The surface this binder covers is a face of β-strands and adjoining loops on an AtuA-like ferredoxin-fold domain-containing protein from Burkholderiaceae. The binder is a helical miniprotein of 66 residues. All structures and binding outcomes here were computed, not measured.

Target sequence: MEHPLTLKDIALARSGDKGDKVNIGLFAKDAPAFETIRSKVTTTTLKRHFELMPWTDIEVYEVGNIMALNIILSGALPGGGPQSLRVDNLAKTMASALLRMRIS

Starting binder: MSEFIRLSRELFILLMEMFSGGKESKEYYERRLAEIKQELENLGVSPEKIEELENKYAEIGYEALN

Structure prediction before any mutation:
Amino acid sequence: MEHPLTLKDIALARSGDKGDKVNIGLFAKDAPAFETIRSKVTTTTLKRHFELMPWTDIEVYEVGNIMALNIILSGALPGGGPQSLRVDNLAKTMASALLRMRIS
Amino acid sequence: MSEFIRLSRELFILLMEMFSGGKESKEYYERRLAEIKQELENLGVSPEKIEELENKYAEIGYEALN
């Protein structure tokens, strides 16, 4: 049985965090993949994908010369507990969650 | 994927790590930055273009995390 295509099939992701923000770099594996993520990964689809997580805003920036999107989730990091340890783990989890977005 | 795109991505990733409170020493980031820039020069990328890329990615990193 065929599994549905997700972003993981056509891209790689790298997360970062500062303050209440998470950034996710989404790097297409090739030019056709970049065209796909440009059309499928938008603020609208991201807000739907992350609807159950805290955020106050989601922004998408194209970095076309490296076939990438830079995604910013503001207000995504709660301020409880040891901040550095929890922030690192959550940002990495959000990058993995992004890669599970279905594209087919 | 071309080596230019691969190295440009490494530059972008390194700068995003530096702006996101990177976990390595300042010396590590400075060394990696110099190494990536040298590899770009070895590919024939002009120093002016390398500086343009660095500035562009630094601006993206700052805007992402402000």

The starting design had no reliable pose on the target. Each step mutated the best design so far and was compared with it.

Step 1 was S8A, in the binder's first helix, and it gave no change in predicted affinity. Removing the serine hydroxyl left the pose uncertain, and the starting design stayed.

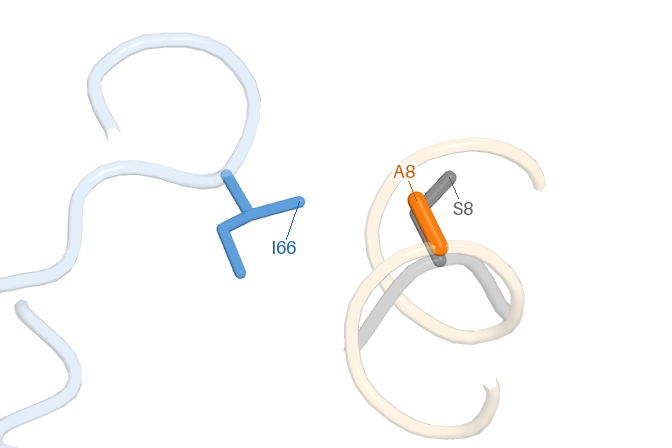
S8A with target Ile66, showing the old side chain in gray, the new one in orange and the target in blue. Here and below, any dashes link polar atoms that lie close in one sampled model; the text counts only contacts that most of the models share.

In step 2, with F12L, binding was likely to be poorer. The mutation traded an aromatic ring in helix 1 for a smaller aliphatic group, but without a trustworthy pose no contact could be blamed.

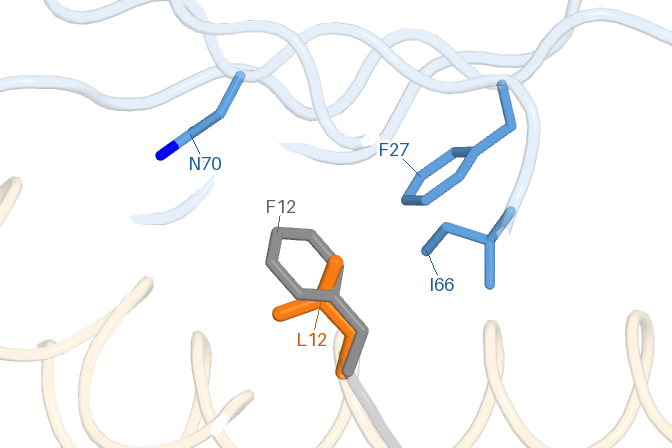
F12L with target Phe27, Ile66 and Asn70.

Carrying R9I+Y57V, in step 3, the modelled complex appeared less stable. Long side chains able to hydrogen-bond, in helices 1 and 3, became short branched ones. The pose remained unresolved, and their effects could not be separated.

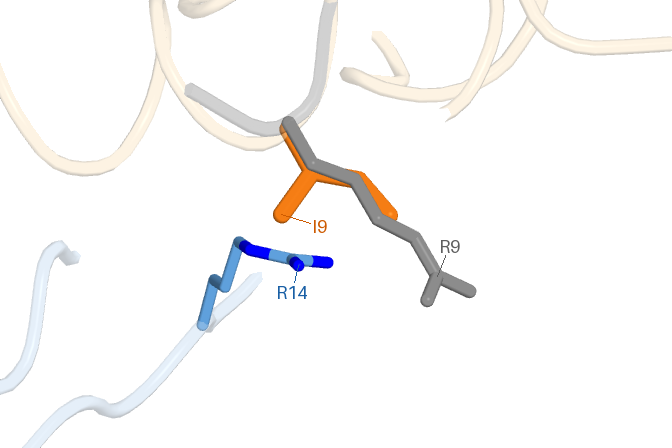
R9I with target Arg14, the old binder laid onto the new pose.

Step 4's variant, I13L+L53M, was predicted to bind less tightly. These were mild hydrophobic swaps in helices 1 and 3, and again there was no dependable pose to explain the loss.

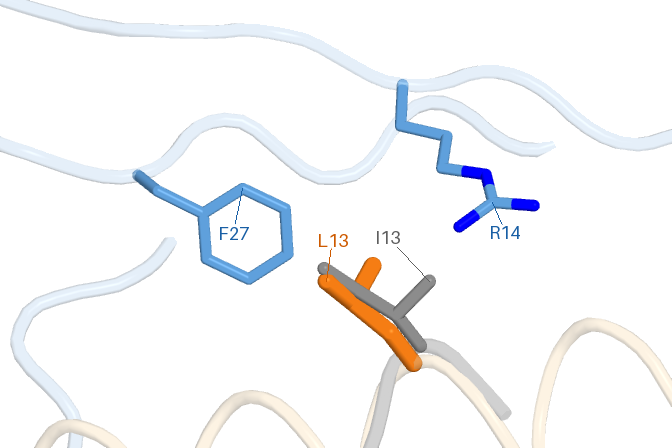
I13L with target Arg14 and Phe27.

Modeling of step 5 suggested that E63K left affinity about where it was. This charge reversal in helix 3 did not settle the pose, and the starting design remained the reference.

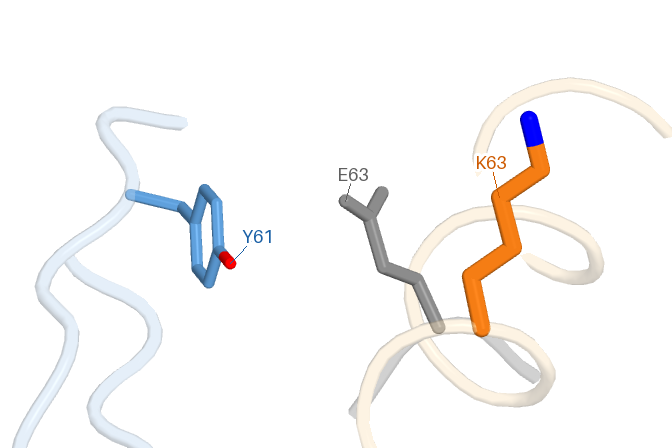
E63K with target Tyr61.

Step 6, K56E, gave a predicted gain in affinity and was kept. The binder now had a credible pose, with Glu56 in helix 3 hydrogen-bonded to target Asn65. A carboxylate is a good acceptor for an asparagine's amide hydrogens, so this bond may have helped hold the helix in place.

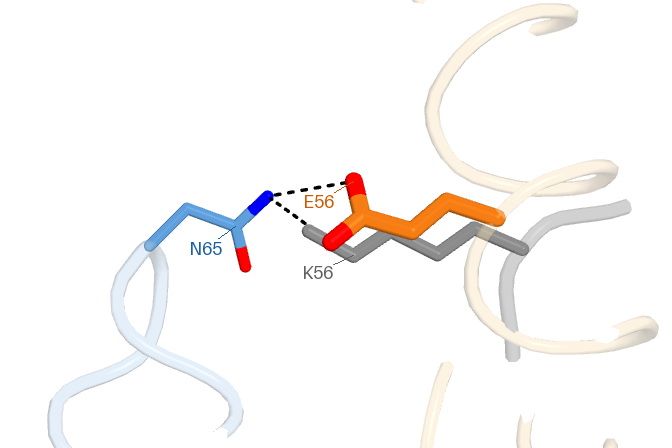
K56E with target Asn65.

With I5K+F19Y+A64L, in step 7, binding was expected to be far poorer, and the pose became unreliable. Binder Ile5 had packed against target Met67, binder Phe19 had made a backbone hydrogen bond to target Lys18, and binder Ala64 had rested on target Ile72. A charge at a hydrophobic contact or extra bulk at a close one could have done the damage, but no mutation was isolated.

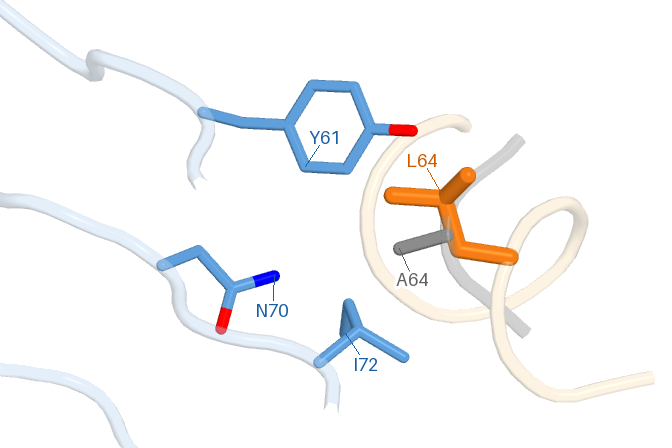
A64L with target Tyr61, Asn70 and Ile72.

Carrying K23N+L65F, in step 8, the modelled complex appeared more stable, and both mutations went forward. Binder Lys23, in a loop, had only grazed target Asp88, and its replacement made no lasting contact. In helix 3, binder Leu65 had packed on target Lys18, whereas Phe65 reached target Asn23 as well. The broader ring plausibly helped, though the pair was only tested together. Binder Ile13 also lost its packing on target Arg14.

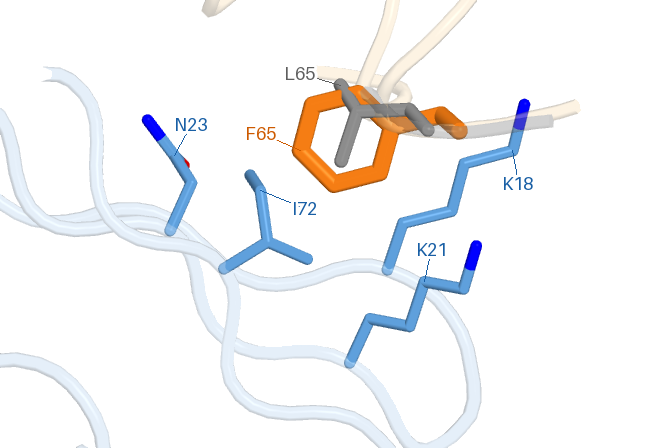
L65F with target Lys18, Lys21, Asn23 and Ile72.

The R9M+A64D variant of step 9 was predicted to bind far less tightly, with no convincing pose. Binder Arg9 had lain against target Phe27 and Ile66 while hydrogen-bonding to the backbone of target Ala28, Ile66 and Met67. Methionine cannot replace those side-chain bonds. Binder Ala64 had packed on target Ile72 and made a backbone hydrogen bond to target Lys21, and aspartate put a charge at that hydrophobic contact. Either change could have been costly.

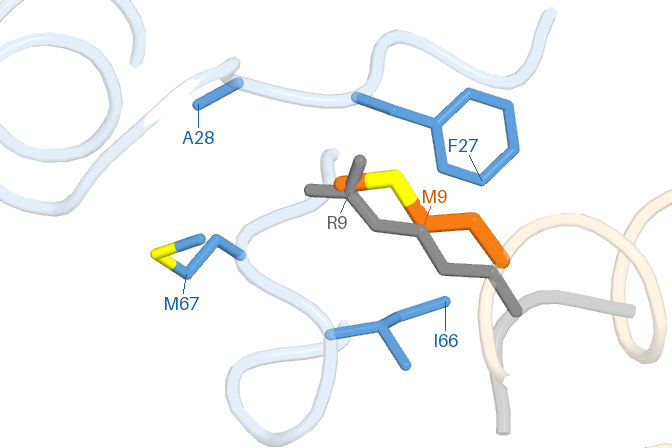
R9M with target Phe27, Ala28, Ile66 and Met67.

In step 10, modeling suggested that I60S cost the binder affinity. Its Ile60, in helix 3, had packed against target Val63, while serine merely brushed target Asn70. The small polar group probably left the valine poorly covered.

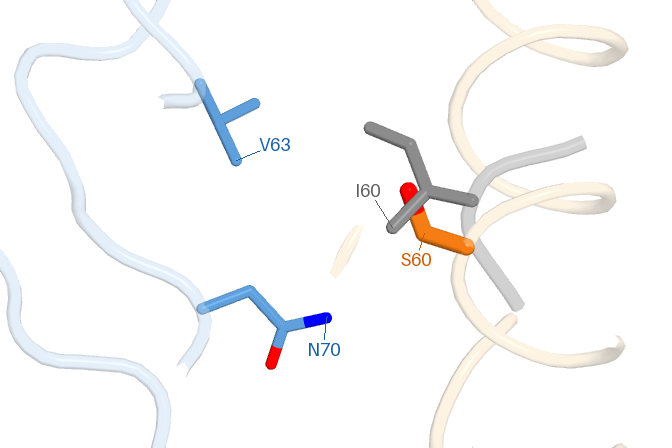
I60S with target Val63 and Asn70.

Step 11, M16N, gave a predicted loss in affinity. Both side chains at this helix 1 position only skimmed target Asn23 and Asn70, and binder Ile13 regained its packing on target Arg14, so the contacts did not explain the result. Asparagine's weaker preference for helices may have mattered.

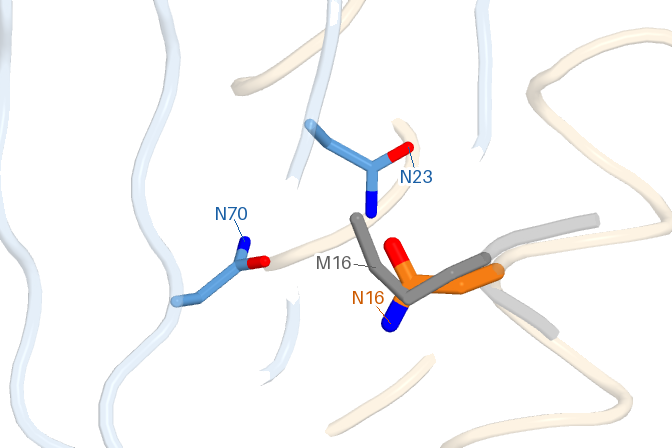
M16N with target Asn23 and Asn70.

With F65M, in step 12, binding was likely to be poorer. The binder's methionine kept the ring's contacts with target Lys18 and Asn23 and added target Asp17 and Lys21, while binder Met16 began packing on target Asn23. Touching more residues did not help, perhaps because a rigid, flat ring suits this spot better than a flexible chain.

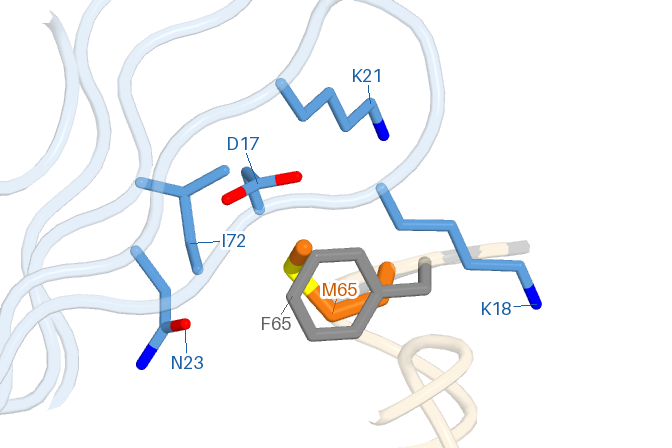
F65M with target Asp17, Lys18, Lys21, Asn23 and Ile72.

Carrying M1P, in step 13, the modelled complex appeared about as stable as before, and the mutation was not kept. The binder's N-terminal methionine had made no persistent contact, and proline came only lightly against target Lys29 and Met67. Binder Ile13 picked up target Arg14 again, without evident benefit.

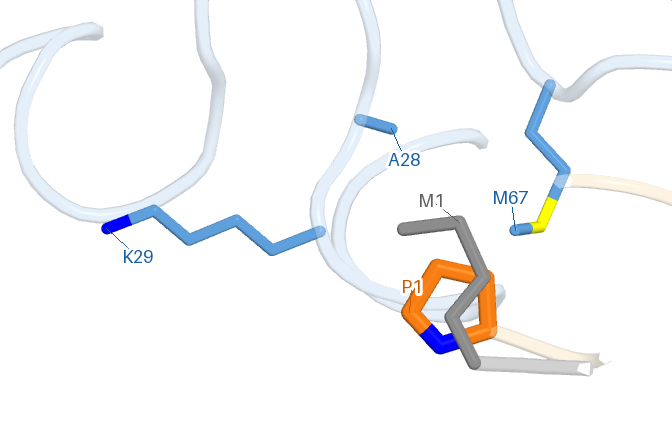
M1P with target Ala28, Lys29 and Met67.

Step 14's variant, M1P+S8A+F19E, was predicted to bind more tightly and became the best design so far. Binder Pro1 again grazed target Lys29 and Met67, and Ala8, like the serine, hardly met target Ile66. Binder Glu19, in helix 1, kept the phenylalanine's backbone hydrogen bond to target Lys18 and added a salt bridge to it. Elsewhere, binder Ile13 gained packing on target Arg14, and binder Phe12 lost it on target Val63. The salt bridge is a tempting explanation, since M1P and S8A had each been neutral, but F19E was never tried alone, and S8A had been tested without a reliable pose.

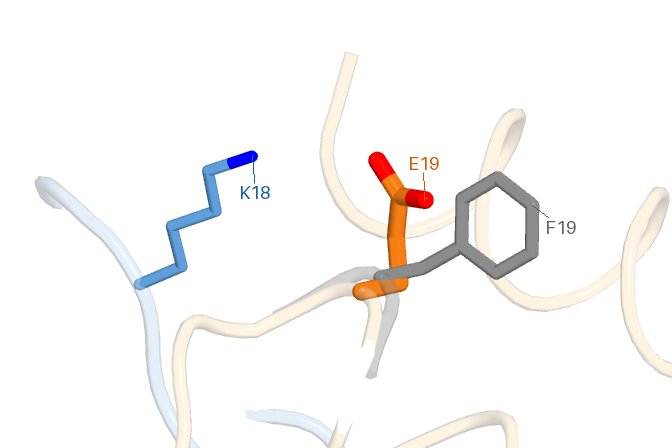
F19E with target Lys18.

Modeling of step 15 suggested that G61H raised affinity, and it was carried forward. Binder Gly61, in helix 3, had no steady partner, and histidine only just reached target Asn23. Larger changes came elsewhere: binder Phe12 recovered target Val63 and binder Met16 packed on target Arg14 and Ser15, although binder Glu19 lost its backbone bond to target Lys18. Replacing a flexible glycine may have steadied the helix and reseated the interface.

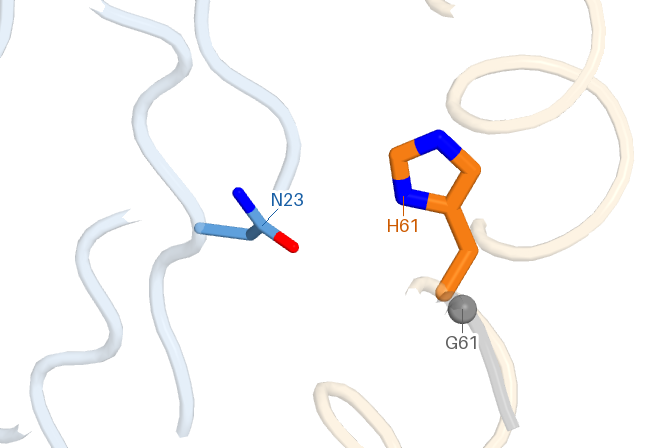
G61H with target Asn23.

Step 16, G22K, gave no change in predicted affinity and was not kept. The binder's loop glycine had made no stable contact, whereas lysine formed salt bridges with target Asp17 and Asp88. Ion pairs from a mobile loop may barely repay the cost of shedding water and ordering the side chain.

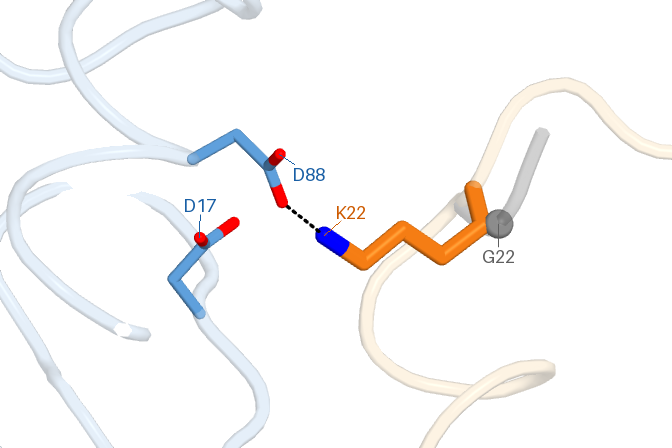
G22K with target Asp17 and Asp88.

With R9F+E63M+A64V, in step 17, binding was expected to be far poorer, and confidence in the pose was lost. Phenylalanine could not make binder Arg9's hydrogen bonds to the target backbone. Valine added bulk where binder Ala64 had fitted against target Asn23 and Ile72, while binder Glu63 had only brushed target Lys21. Positions 9 and 64 are the likelier culprits, though neither was isolated.

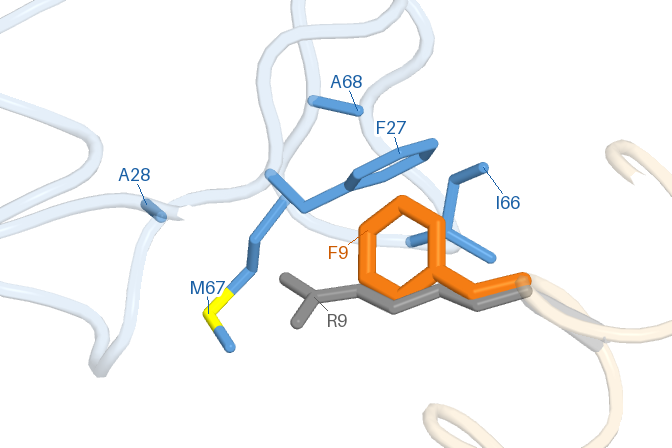
R9F with target Phe27, Ala28, Ile66, Met67 and Ala68, the variant laid onto the earlier design's pose.

Carrying E56K, in step 18, the modelled complex appeared less stable. This reversal replaced the hydrogen bond to target Asn65 with a glancing contact. Binder Tyr57 also lost its packing on target Val63 and Asn65, and binder Ile5 lost target Met67. Together with step 6, this suggested that the glutamate helps seat the neighbouring interface.

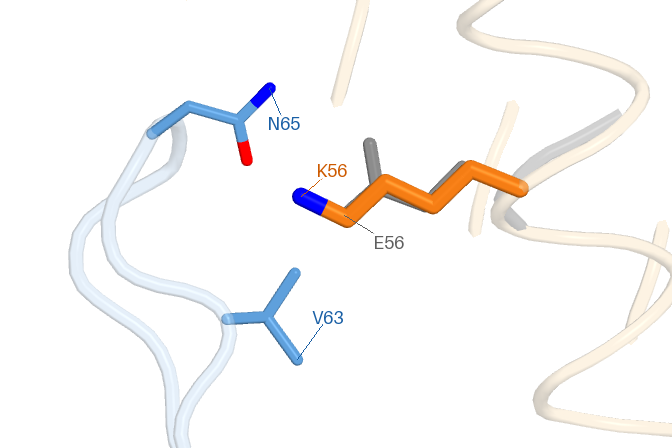
E56K with target Val63 and Asn65.

The best design overall came from step 15 and carried M1P+S8A+F19E+K23N+K56E+G61H+L65F. Its predicted binding was far better than the start's, and its interface was modelled with confidence.

Final binder: PSEFIRLARELFILLMEMESGGNESKEYYERRLAEIKQELENLGVSPEKIEELENEYAEIHYEAFN

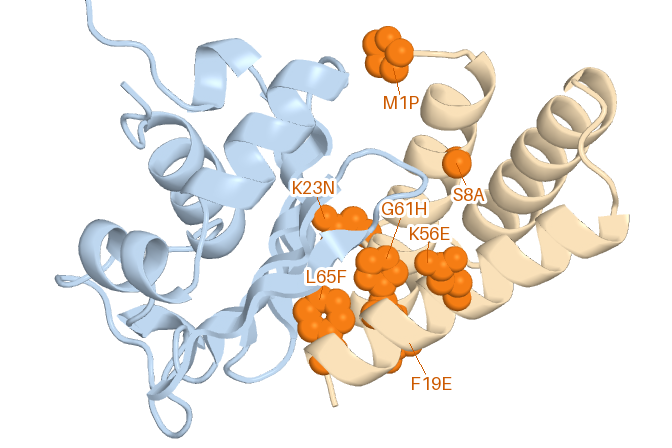
The whole final complex, with the target in pale blue, the binder in pale orange and side chains that differ from the start as orange spheres.

For this target, the predictions favor two helices laid across a hydrophobic patch with polar anchors around it. Binder Ile5, Phe12, Ile13, Tyr57 and Ile60 together cover target Phe27, Val63, Ile66 and Met67, and binder Arg9 hydrogen-bonds to the target backbone beside them. Glutamates suit binder position 56, facing target Asn65, and positions 17 and 19, facing target Arg14 and Lys18, though only position 56 was tested alone. The models also prefer phenylalanine to methionine at binder position 65, against target Lys18 and Asn23, methionine to asparagine at 16, and histidine to glycine at 61.

The predictions argue against lysine at binder position 56, leucine at 12 and a small polar residue at 60. They also favor keeping binder Arg9, and the small Ala64 against target Ile72, since every variant that replaced either fared worse, albeit always alongside other mutations. Extra contacts from the binder's N-terminus or loop position 22 brought no predicted gain on their own.